The target is the death domain of mouse tumor necrosis factor receptor superfamily member 10B. The site is a patch of helices and loops, taking in the start of the chain, and the binder is an antibody Fv.

Target sequence: KFIFEYCSDIVPFDSWNRLMRQLGLTDNQIQMVKAETLVTREALYQMLLKWRHQTGRSASINHLLDALEAVEERDAMEKIEDYA

Starting antibody: VH: QVQLVQSGAEVKKPGSSVKVSCKASGGTLSNLFIGWVRQAPGQGLEWVGSVNPDSGNTNYARKFQGRVTITADKSSNIAYMELTSLRFEDTAVYYCAREKLGELYSYNYLGGYAMDVWGQGTTVTVSS VL: QSALTQPPSASGSPGQSVTISCTGTYNDDGDFDSVSWYQQHAGKVPKLMIFEASKRPSGVPDRFSGSKSGNTASLTVSGLQAEDEADYYCSSDVLRYGIEVFGGGTKLTVL

The predicted pose of the binder on its target:
């Protein structure tokens, strides 16, 4: 399973918006992805893809880990780090 | 359509710096990621780093971290690579290339970057 | 410094098929889907032959094919021709750090 897809399984739903804002998506971008995504679990994956597409190589796993720590999702951060 | 034209050959002394330019024509640097690759005489390809011209964000190979600065000027359509504290082993041909992100529509994998357009290369010679 | 291992050389006779391997550990999710292959003739700039493990850019002959299995990607050149004699490099993204790495290269000789 690709790491961005794994994130949808383990990052708490209530933290998705904060995480994606920490990674640099605007609120408009977040809402547009949610509006375009019929399955809720798919929304985080699509937001992470948008992040990578607009950010380029700076959208690394280490930057994702830093963002997870910044939004106080240490448990998810540790699981993602072990999975990588 | 997009072509990358690099600055001319350089001869430098150890301890100095070099700044190589890469101008895009037939397109714009906007929405183009520019990577830099070097090749020492008789050696293989070595990725140096890249820049996102829109954000200015950069990534560098660990070997060059602290000595390389890669920038882009969207108004002039030119990207630059500056390498400092030159050593004899920095003698190489330095290429710029467009890094194109692959398709991202599969749940099972993320497409990677591929360098589909290459500049002609800039020979940098470090000698005393 | 490369985490991608290629054989230093490969050879074949005209008309044969030759496969060049690229084995690595830079795979952030257990996939090896980001591999690209580059051809470089002596004195020339590199040319992209394969991206995303198996896709060919426009203008690359279909006798060049790519595949992957586990942590090994392969470039196969079928119907080998004299002009295929060149150095071949694989490369892969390292998503963990946001960098790219190249293999050491394989010199393909057409006998």

All structures and binding effects here are computed, not measured. Residues are numbered sequentially along each chain, not by an antibody scheme.

At the outset, the heavy-chain CDR3 loop lies along the target from E42 to R57, while the light-chain CDR3 reaches target F2, I61 and N62. Acidic antibody residues pair with target R52 and R57. Each step makes one mutation in the parent sequence, meaning the best design so far.

The prediction for the first step, heavy-chain Y109->K: an improvement. This CDR3 tyrosine only grazes target F2, and the lysine makes no steady target contact. Light-chain F32 now packs against F2, so the benefit may be indirect. The mutation is carried forward.

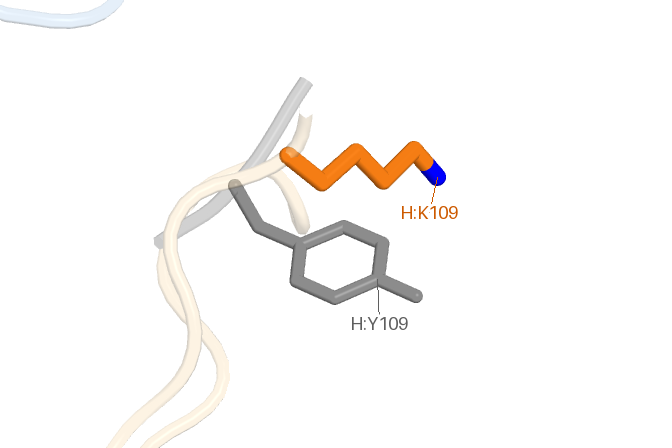
Heavy-chain Y109->K with the old binder laid onto the new pose, the old side chain gray and the new orange; target residues, otherwise blue, are too distant to be drawn. Dashes in these pictures mark polar contacts in a single prediction; some don't hold up in repeat predictions, and the text doesn't count them.

Light-chain Y97->H is likely a large setback. The CDR3 tyrosine brushes target S60 and N62, whereas histidine hydrogen-bonds to N62, and the light-chain R96 backbone gains a bond to it too. These contacts don't explain the loss. Tyrosine stays.

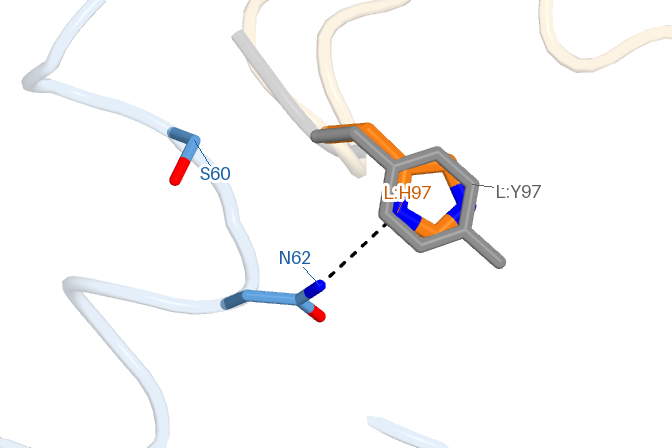
Light-chain Y97->H beside target S60 and N62.

Given heavy-chain Y113->F, the variant is expected to bind better than the parent sequence. This CDR3 tyrosine hydrogen-bonds to the backbone of target R52 and H53 and rests against R52 and G56. Phenylalanine gives up those bonds but extends the packing to R57. A nonpolar side chain may settle better here, since burying a hydroxyl means stripping away its water. The mutation is kept.

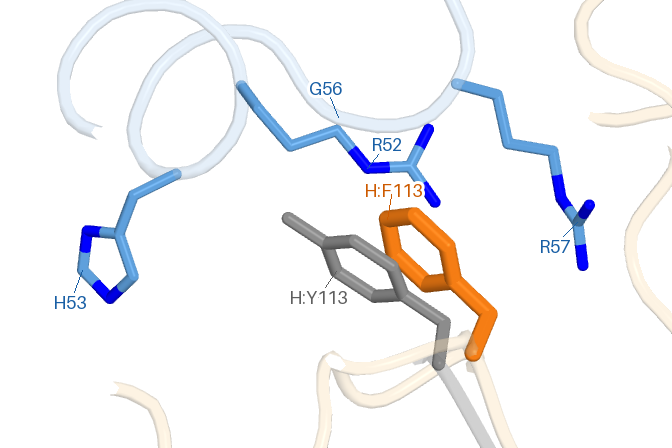
Heavy-chain Y113->F with target R52, H53, G56 and R57.

With light-chain L95->Q in place, predicted binding falls. The CDR3 leucine nestles against target F2 and I61, while glutamine retains only the backbone hydrogen bond to I61. The pose shifts, and new target contacts from heavy-chain N108 and L110 come with losses, including the salt bridge from light-chain D93 to target R52. A polar amide probably suits this greasy patch poorly, and leucine remains.

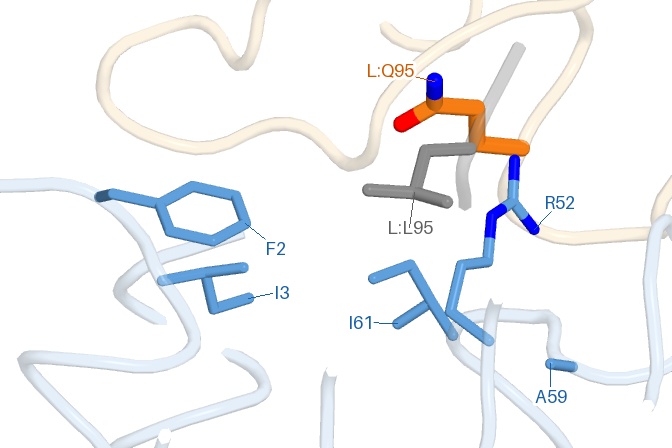
Light-chain L95->Q among target F2, I3, R52, A59 and I61.

The computed verdict on heavy-chain F33->Y: a large setback. In CDR1, phenylalanine lies against target T55 and G56, but tyrosine holds on to G56 alone. The added hydroxyl may be hard to accommodate, though so small a contact change hardly explains the size of the drop. The mutation is discarded.

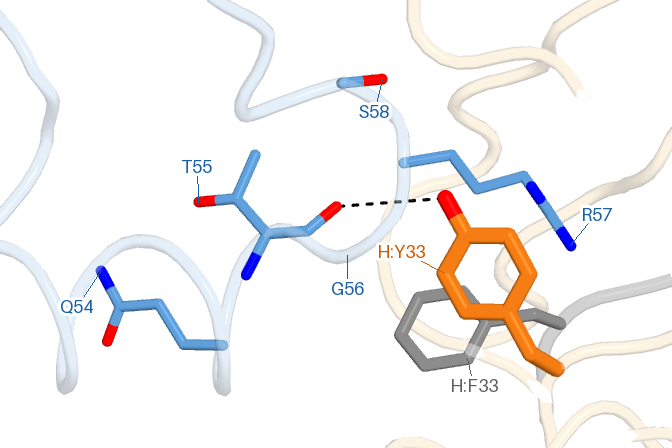
Heavy-chain F33->Y alongside target Q54 through S58.

Light-chain L95->I is likely a major step backward. Isoleucine preserves both the backbone bond and the packing with target I61, but loses F2. It is about as hydrophobic as leucine and branches closer to the backbone, which suggests that shape matters here too. Leucine is retained.

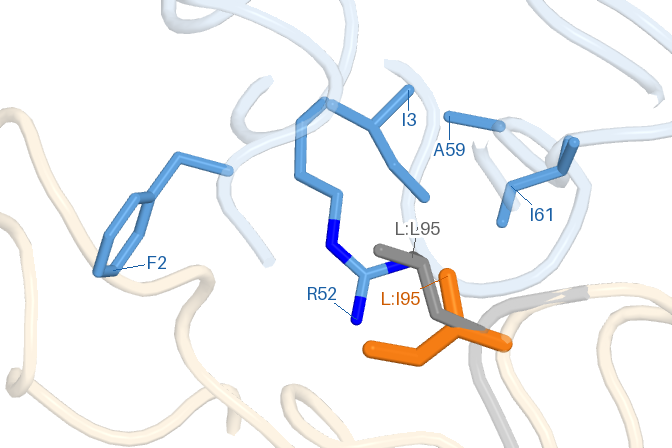
Light-chain L95->I with target F2, I61 and their neighbors.

Given heavy-chain F113->L, the variant is expected to roughly equal the parent sequence in binding. Leucine still meets target R57 but lets go of R52 and G56, and heavy-chain E99 loses its packing against R57. Apparently a nonpolar side chain can serve here without an aromatic ring. With no clear gain, phenylalanine stays.

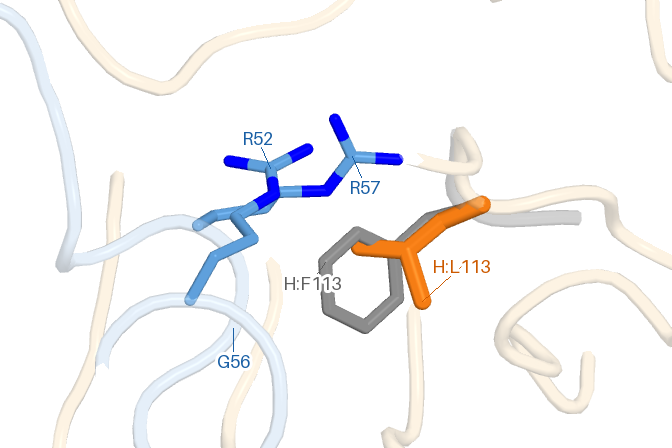
Heavy-chain F113->L near target R52, G56 and R57.

With heavy-chain Y107->F in place, modelled binding falls. Both rings only skim the target from this CDR3 position, tyrosine at Y45 and Q46, phenylalanine at E42 and Y45. The hydroxyl may suit this partly polar surface, but such faint contacts offer little explanation. The parent sequence keeps its tyrosine.

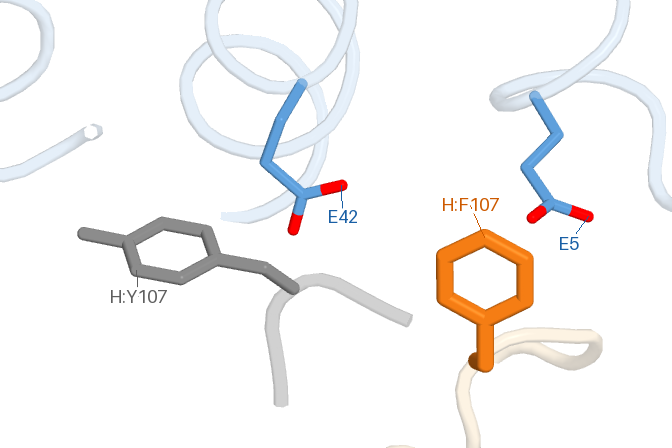
Heavy-chain Y107->F with target E5 and E42, the old binder laid onto the new pose.

The prediction for light-chain G98->E: a large setback. This CDR3 glycine sits just within reach of target R57 and S60, and the glutamate variant cannot be placed on the target with confidence. The loop may need glycine's small size or flexibility more than another charge near the arginine. Glycine stays.

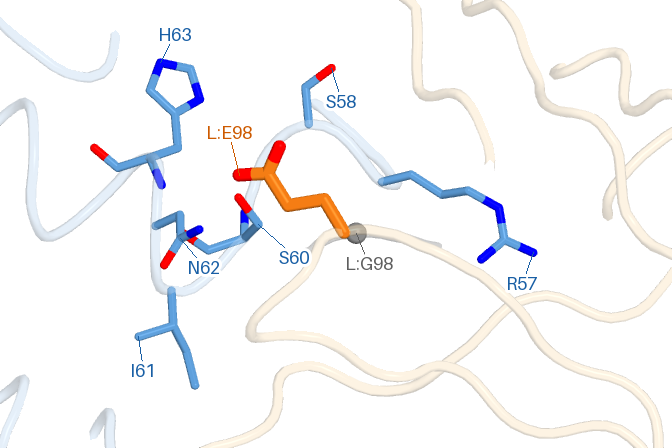
Light-chain G98->E laid onto the earlier pose, with target R57, S58 and S60 through H63.

Heavy-chain S50->R is likely a severe setback. The CDR2 serine lightly touches target R57, and the variant has no reliable pose. A bulky positive side chain could crowd and repel that arginine, though this is only an inference. The mutation is dropped.

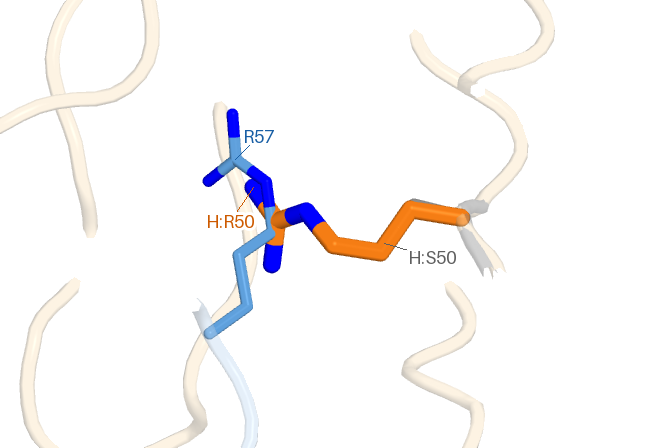
Heavy-chain S50->R laid onto the earlier pose, beside target R57.

Given heavy-chain E99->Y, the variant is expected to fall far short of the parent sequence in binding. The CDR3 glutamate lies against target R57 and forms a salt bridge with it. Tyrosine leaves the pose uncertain, plausibly because a large neutral ring cannot replace that charge pairing. Glutamate is retained.

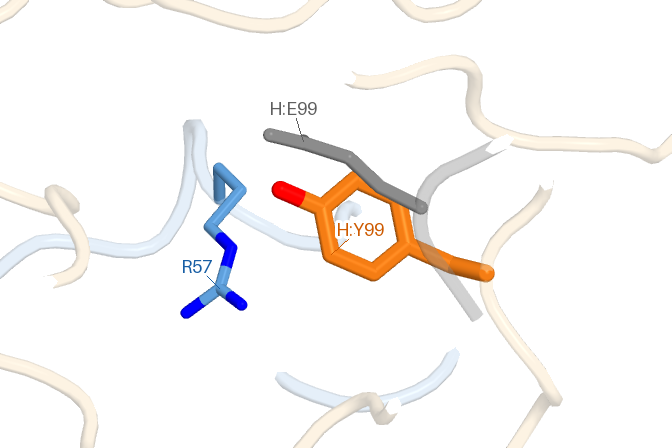
Heavy-chain E99->Y next to target R57.

With light-chain L95->P in place, predicted binding falls sharply. Proline maintains the backbone bond and packing with target I61 but misses F2. Light-chain D93 also loses its salt bridge to target R52, and light-chain R96 comes away from target I61, so the rigid ring may disturb the surrounding loop. Proline is not adopted.

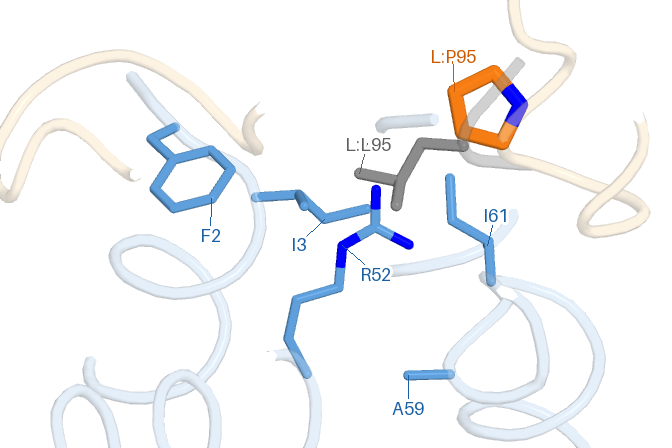
Light-chain L95->P among target F2, I3, R52, A59 and I61.

The computed result for light-chain L95->G: a large setback. No trustworthy pose emerges. Glycine has no side chain to put against target F2 and I61, and it may also loosen the stretch of backbone that bonds to I61. The parent sequence is unchanged.

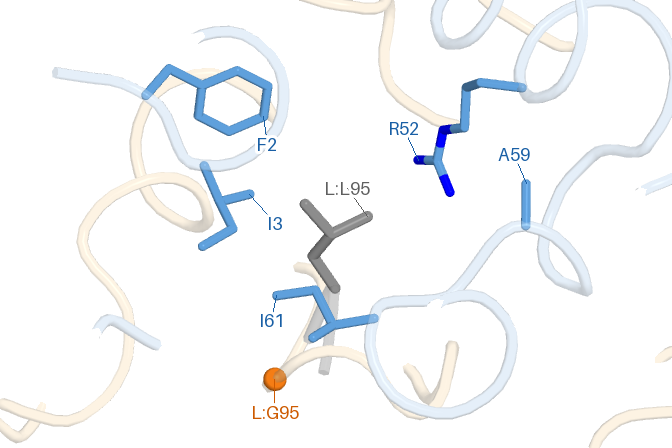
Light-chain L95->G laid onto the earlier pose, with target F2, I61 and nearby residues.

Light-chain D93->E is likely an improvement. The CDR3 aspartate forms salt bridges with target R52 and R57, while the longer glutamate pairs with R52 alone. Elsewhere, heavy-chain L104 gains packing against target L49, and heavy-chain E99 loses its packing against target R57. The extra reach may allow a better-placed charge pair, although the contacts don't settle this. The mutation joins the parent sequence.

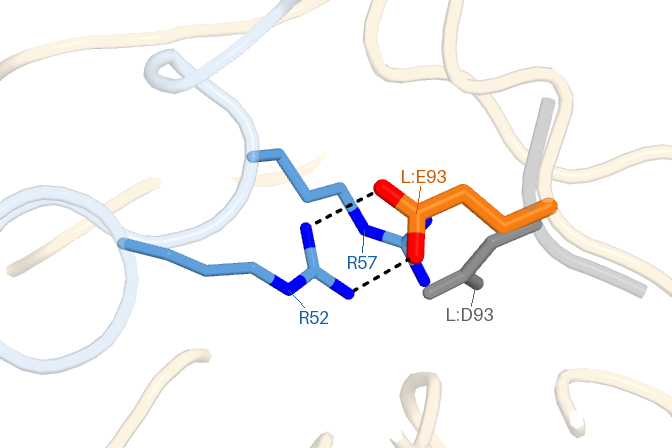
Light-chain D93->E with target R52 and R57.

Given light-chain L95->Q, now on this updated parent sequence, the variant is expected to bind far less well. Glutamine again keeps the backbone bond to target I61 while giving up the packing with F2 and I61. The pose shifts: heavy-chain Y105 picks up target F2, but heavy-chain L110 and light-chain D31 lose it. The rearrangement apparently cannot make up for the leucine, which stays.

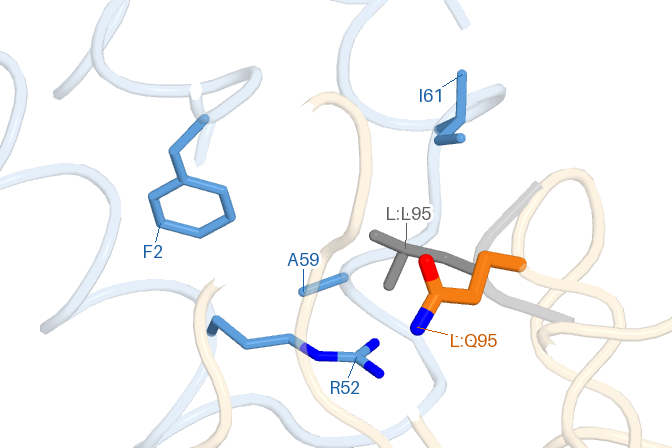
Light-chain L95->Q with target F2, R52, A59 and I61.

With heavy-chain Y107->H in place, predicted binding stays about level. In the current parent sequence, tyrosine rests against target E42 and Q46, and its backbone hydrogen-bonds to Y45. Histidine trades these for a hydrogen bond to E42, while heavy-chain L104 loses target L49. Set beside the phenylalanine result, this hints that a ring with a polar group suits the position. Tyrosine is kept.

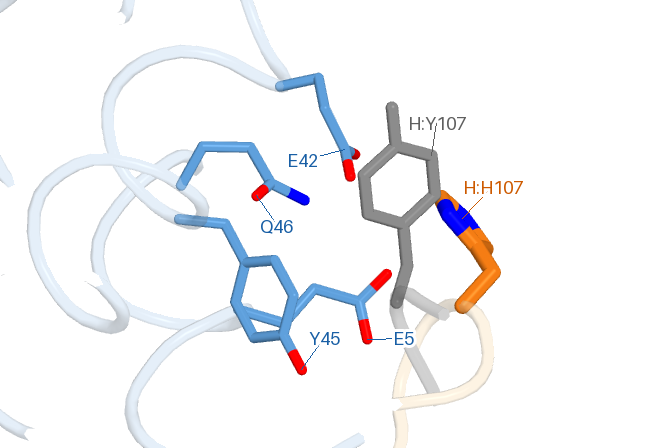
Heavy-chain Y107->H near target E5, E42, Y45 and Q46.

The best design overall carries heavy-chain Y109->K, heavy-chain Y113->F and light-chain D93->E. It is predicted to be far better than the start, and its interface is modelled with confidence.

Final antibody: VH: QVQLVQSGAEVKKPGSSVKVSCKASGGTLSNLFIGWVRQAPGQGLEWVGSVNPDSGNTNYARKFQGRVTITADKSSNIAYMELTSLRFEDTAVYYCAREKLGELYSYNKLGGFAMDVWGQGTTVTVSS VL: QSALTQPPSASGSPGQSVTISCTGTYNDDGDFDSVSWYQQHAGKVPKLMIFEASKRPSGVPDRFSGSKSGNTASLTVSGLQAEDEADYYCSSEVLRYGIEVFGGGTKLTVL

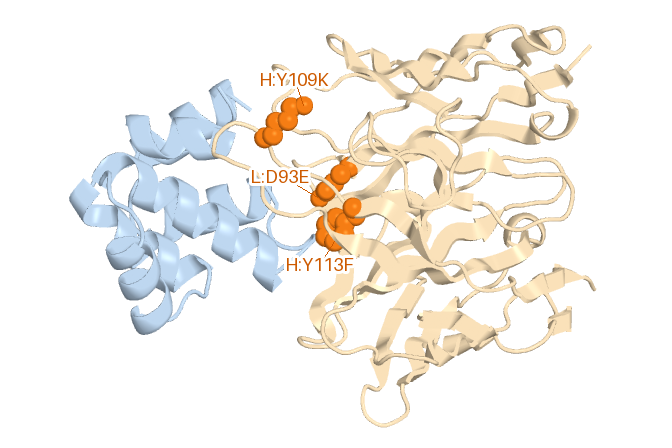
The whole final complex, with the target pale blue, the antibody pale orange and the side chains that differ from the start as orange spheres.

So what does this target want? The predictions favor acidic partners for its arginines: light-chain E93 for target R52, and heavy-chain E99 and light-chain E100 for target R57. Simply adding charge nearby is no recipe, since both light-chain G98->E and heavy-chain S50->R fare badly. Those positions seem best left small.

The predictions also favor well-fitted nonpolar packing. Light-chain position 95 calls for leucine, which spans target F2 and I61 while bonding to the I61 backbone. Heavy-chain L101, L104 and L110 together cover target L49, R52 and H53, though they go untested. Near target G56, phenylalanine is preferred to tyrosine at heavy-chain positions 33 and 113, with leucine also tolerated at 113.

Elsewhere, the models prefer tyrosine or histidine at heavy-chain 107, lysine over tyrosine at heavy-chain 109, and tyrosine over histidine at light-chain 97. They argue against crowding target R57, removing its heavy-chain salt bridge, or replacing light-chain L95, even with something as similar as isoleucine.